Side-chain changes in a minibinder against a putative lyase

Target, putative lyase: MSHENTRVSGCGFHHVAISVRDFDASLAFYTDLLGFKPRVRWQAPPKRAVMLDTGDGNYIEVFEAPDKPEHKDAGNEPWFHIALRCTNLDEVVARVREAGFTVTMEPLSLDIEASDSDEKIPIRIAFFNGPNGESIELFQNEVL

Starting binder: SNKFAGMSRADLRRKIREAKEDIAHAEQRLKDKYEALKNGNLTDELYDLIEFYIGQTKWKKAQAQEDLRQAKEALA

Co-folded model of the target and the binder:
Amino acid sequence: MSHENTRVSGCGFHHVAISVRDFDASLAFYTDLLGFKPRVRWQAPPKRAVMLDTGDGNYIEVFEAPDKPEHKDAGNEPWFHIALRCTNLDEVVARVREAGFTVTMEPLSLDIEASDSDEKIPIRIAFFNGPNGESIELFQNEVL
Amino acid sequence: SNKFAGMSRADLRRKIREAKEDIAHAEQRLKDKYEALKNGNLTDELYDLIEFYIGQTKWKKAQAQEDLRQAKEALA
Repeated sequence: MSHENTRVSGCGFHHVAISVRDFDASLAFYTDLLGFKPRVRWQAPPKRAVMLDTGDGNYIEVFEAPDKPEHKDAGNEPWFHIALRCTNLDEVVARVREAGFTVTMEPLSLDIEASDSDEKIPIRIAFFNGPNGESIELFQNEVL
Repeated sequence: SNKFAGMSRADLRRKIREAKEDIAHAEQRLKDKYEALKNGNLTDELYDLIEFYIGQTKWKKAQAQEDLRQAKEALA
């Protein structure tokens, strides 16, 4: 039986974000080889980003970063952040701040688009560090 | 060519209103994002992420501005 989190309402693992030099090659790997499906996207031509549905209601988010260094030494790895879904984002951010952890991006409202239409999905996000320097996002929305 | 050619006058007026609303929304979202860039706790990666979001919002605003221009032209 799964735990019900009462401190972060509606909490669940939402996505892992990566930044990649070759967006088309990464997209082909995740969609053609692994069968993930585009669900929502960011369009900022010439740059792209997409959330790929893994098939279990979770996502890999891929950001196109053509200027990223090729070398895979420390600091150049593609892994960016993890995200937790929630329904009480502002409340959680207040508690994180009160507990003395760094809020690295204050709550921000954004619009992301469906990959297969012009549908806009309003979201609210915030970022903070965990105790080991982890980059953690809260991702609040009603659809994803 | 005009993407709204052939629309009724009522539909054109609706498109004009929707485009104006989209522009105003984008302007508010840009304002929020420029304010977010002032946060002294931003990492380089999160600064770049906000810049990416700004890029998208600017692009969406430009699309709405072009829709507004074309819808007004079609209504004239």

All structures and binding outcomes were predicted by computation, and none was tested experimentally.

1. E45R replaced a helix 2 glutamate that lay against target Phe80. The variant ranked worse than the starting design, which remained the baseline. No reliable binding pose emerged, so contacts could not explain the loss, although the charge reversal may have contributed.

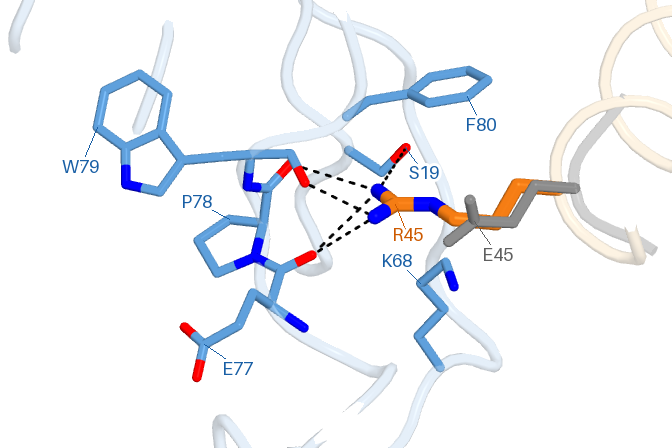
E45R near target Lys68, Glu77 and Phe80, with the old side chain gray, the new one orange and target residues blue. These views use one predicted model apiece and draw its polar contacts as dashes; the description keeps to bonds found in a majority of the models.

2. L46T shortened a helix 2 leucine nestled among target Phe80, Thr104, Met105 and Phe127. Predicted binding was essentially unchanged, and leucine was retained. Thr46 lost Phe80 but hydrogen-bonded to the Thr104 backbone, which, with some neighboring repacking, may have offset the smaller nonpolar surface.

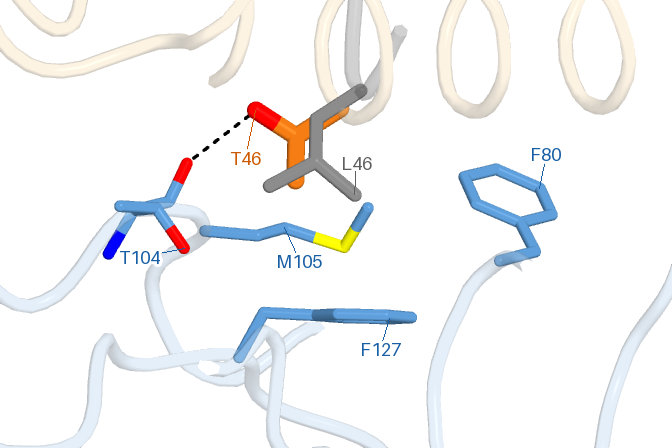
L46T among target Phe80, Thr104, Met105 and Phe127.

3. N39D altered a loop asparagine that only grazed target Val103 through Glu106. The variant was predicted to bind far more tightly and became the baseline. Asp39 lay near the like-charged target Glu106, so its own contacts did not explain the gain. Elsewhere, binder Asn41 and Tyr53 gained hydrogen bonds to the target's Val103 backbone and Trp42, respectively, while some other contacts disappeared. The benefit may have come indirectly, through reseating of the loop.

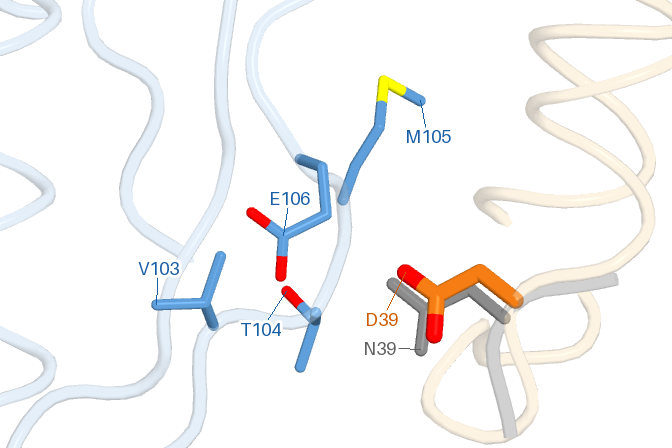
N39D beside target Val103, Thr104, Met105 and Glu106.

4. H25R exchanged a helix 1 histidine hydrogen-bonded to target Asp111. It ranked about level with the baseline and was set aside. Arg25 formed a salt bridge with Asp111 but also approached target Lys120, so repulsion may have cancelled any added attraction.

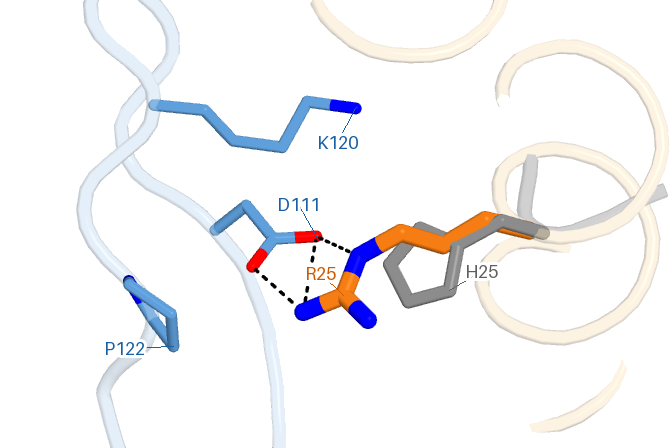
H25R with target Asp111, Lys120 and Pro122.

5. W59M replaced a helix 2 tryptophan resting on target Gln43, Pro45 and Ser115. Predicted binding held steady, and the baseline stood. Met59 still touched Gln43 and Pro45, suggesting that a flexible nonpolar chain could cover this patch about as well as a large ring.

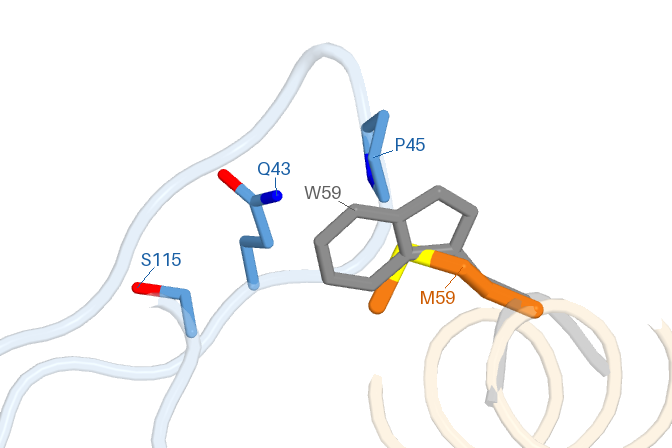
W59M against target Gln43, Pro45 and Ser115.

6. H25N put a smaller amide in place of the histidine bonded to target Asp111. This step ranked far worse and was discarded. Asn25 made no persistent target contact. Unlike histidine or arginine, it was probably too short to donate a hydrogen bond to the carboxylate.

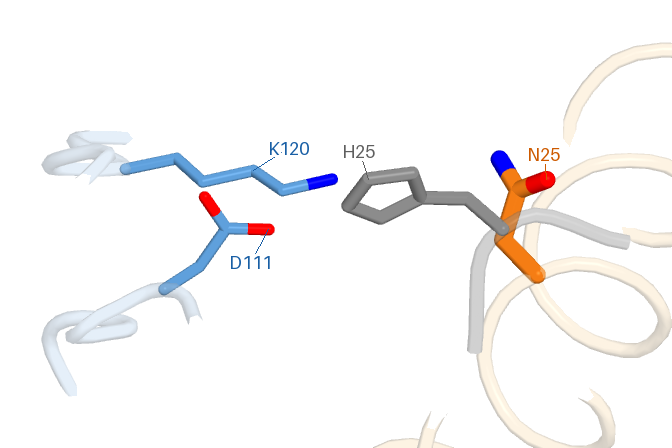
H25N near target Asp111 and Lys120.

7. Q56H changed a helix 2 glutamine that touched target Glu113 and hydrogen-bonded to the backbone there and at Asp111. Predicted binding was reduced, so glutamine stayed. His56 kept the Asp111 bond, traded the Glu113 bond for one to the target's Gln43 backbone, and touched Trp42. With contacts also shifting elsewhere, the cause was unclear, though the rigid ring may have fitted less comfortably.

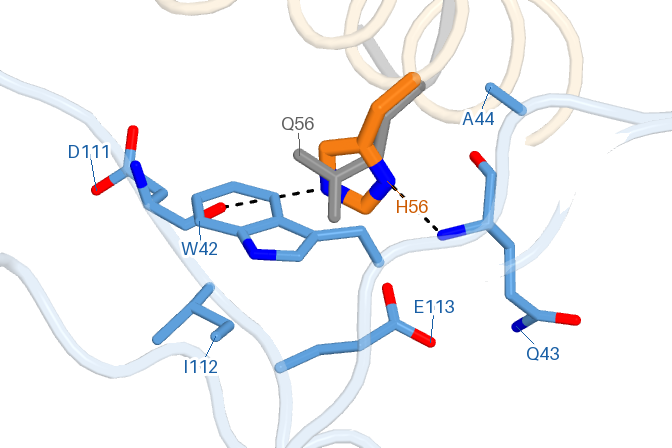
Q56H amid target Trp42, Gln43, Asp111 and Glu113.

8. N41V removed a loop amide that touched target Thr102 and hydrogen-bonded to the Val103 backbone. The variant was predicted to bind far more weakly and was dropped. It could not be placed on the target with confidence. Valine's side chain cannot hydrogen-bond, so the loop plausibly lost an anchor.

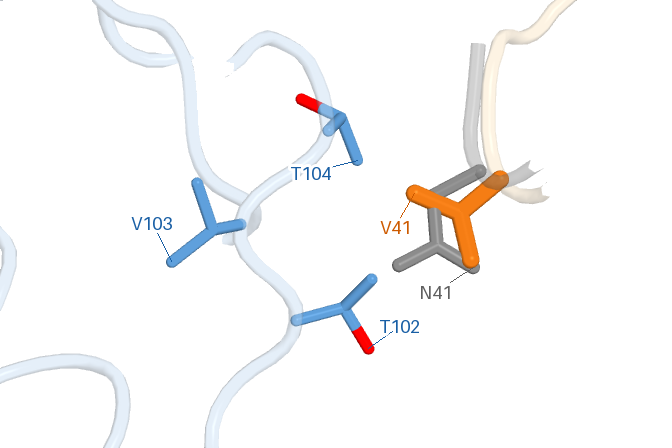
N41V beside target Thr102, Val103 and Thr104.

9. L49E substituted the helix 2 leucine contacting target Phe63, Phe80 and Phe127. Predicted binding was greatly reduced, and the change was rejected. No dependable pose was found, probably because burying a carboxylate among aromatic rings strips away its water without supplying a polar partner.

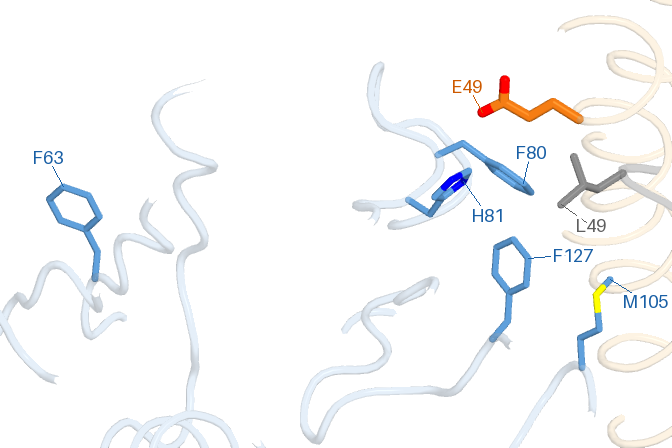
L49E among target Phe63, Phe80 and Phe127.

10. A26K lengthened a helix 1 alanine that had no lasting target contact. The change was predicted to strengthen binding and joined N39D in the baseline. Lys26 formed a salt bridge with target Glu113, and binder Tyr53 gained contact with target Ile112. These additions apparently outweighed the nearby positive charge of target Lys120.

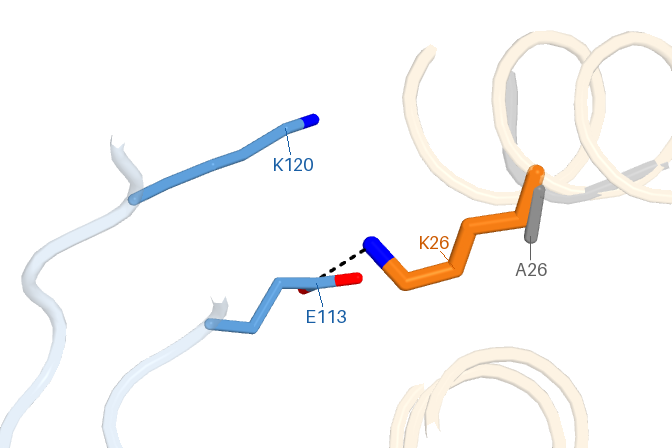
A26K with target Glu113 and Lys120.

11. E45I placed a branched hydrocarbon where glutamate had touched target Phe80. It ranked worse than the N39D/A26K baseline and was not kept. Ile45 still touched Phe80, leaving the loss unexplained by contacts. Together with E45R, this suggested a preference for negative charge here.

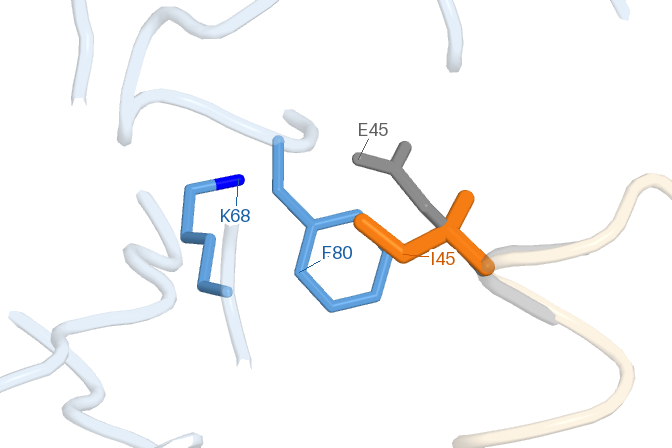
E45I near target Lys68 and Phe80.

12. R29Y replaced a helix 1 arginine that lay along target Ser109 and formed a salt bridge with Asp111. This was predicted to weaken binding sharply, and arginine remained. Tyr29 merely rested against Asp111, so the likely cost was trading a charge pair for a bulky neutral ring.

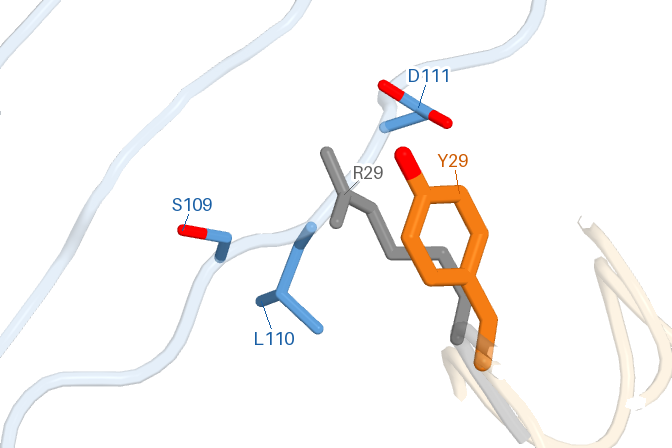
R29Y alongside target Ser109, Leu110 and Asp111.

13. L46Q introduced an amide at the leucine contacting target Phe80, Thr104, Met105 and Phe127. The variant was predicted to bind more weakly and was discarded. Gln46 lost Phe80 and hydrogen-bonded to Thr104. Threonine had made a similar trade without penalty, so the longer polar chain was perhaps harder to accommodate in this largely nonpolar patch.

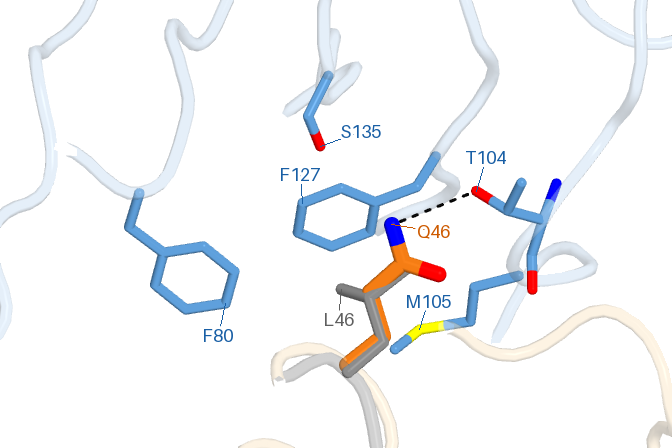
L46Q among target Phe80, Thor104, Met105 and Phe127.

14. R29S truncated the arginine that touched target Ser109 and paired with Asp111. The step ranked worse, leaving the baseline intact. Ser29 had no stable target contact. Both replacements at this position pointed to the value of the salt bridge, with serine possibly costing less because it added no bulk.

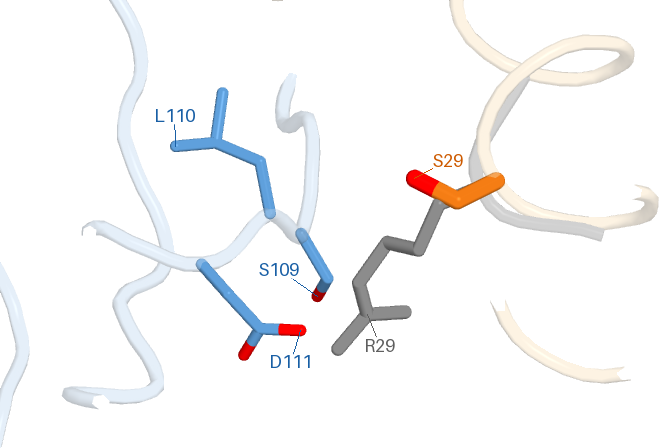
R29S near target Ser109, Leu110 and Asp111.

15. K33M exchanged a helix 1 lysine lying against target Leu110. Predicted binding was improved, and the change was carried forward. Met33 kept the same contact, while binder Tyr53 lost its hydrogen bond to target Trp42. An uncharged chain of similar length probably suited the nonpolar leucine better.

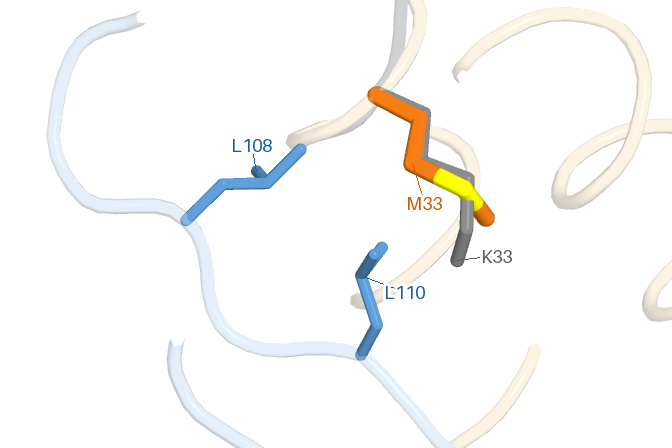
K33M beside target Leu108 and Leu110.

16. A36I enlarged a helix 1 alanine touching target Leu108. The variant ranked worse than the baseline, and alanine was retained. Ile36 touched target Glu106 as well as Leu108. Its branched chain may have crowded the site or shielded the glutamate from water.

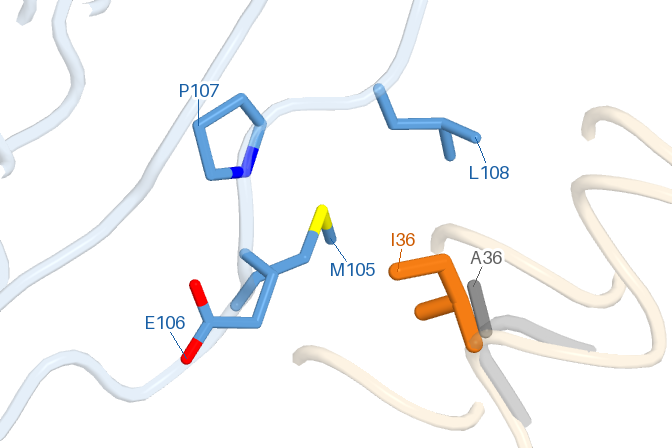
A36I with target Met105, Glu106, Pro107 and Leu108.

The best design overall, N39D/A26K/K33M, ranked far better than the start and had a confidently predicted interface.

Final binder: SNKFAGMSRADLRRKIREAKEDIAHKEQRLKDMYEALKDGNLTDELYDLIEFYIGQTKWKKAQAQEDLRQAKEALA

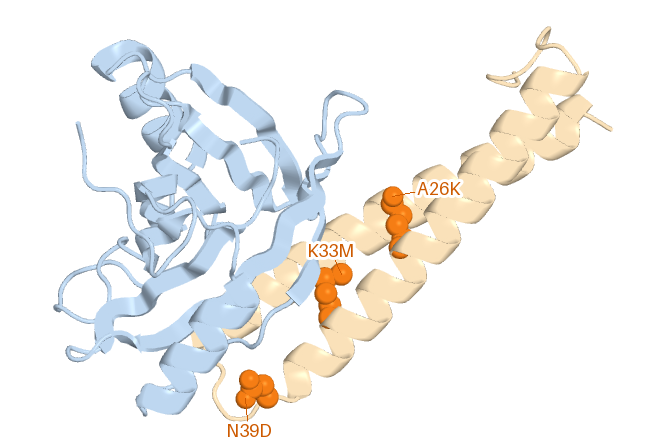
The final complex, with the target pale blue, the binder pale orange and the N39D/A26K/K33M side chains as orange spheres.

Against this target, the predictions favored nonpolar packing from helix 2, with binder Leu49 on target Phe63, Phe80 and Phe127. Nearby, binder position 46 accepted leucine or threonine, and position 45 did best with glutamate. Binder Phe52 and Tyr53 covered target Trp42 but were never varied. Further along the binder, position 56 favored glutamine bonded to the target backbone, and position 59 tolerated tryptophan or methionine.

On helix 1, the predictions favored long hydrogen-bond donors facing target Asp111 (histidine or arginine at 25, arginine at 29), Lys26 facing target Glu113, and Met33 on target Leu110. In the binder loop they favored Asn41, bonded to the target backbone, and Asp39, whose benefit appeared indirect. They argued against placing a charge in the aromatic patch, shortening the partners of Asp111, removing the amide at 41, or adding bulk at 36.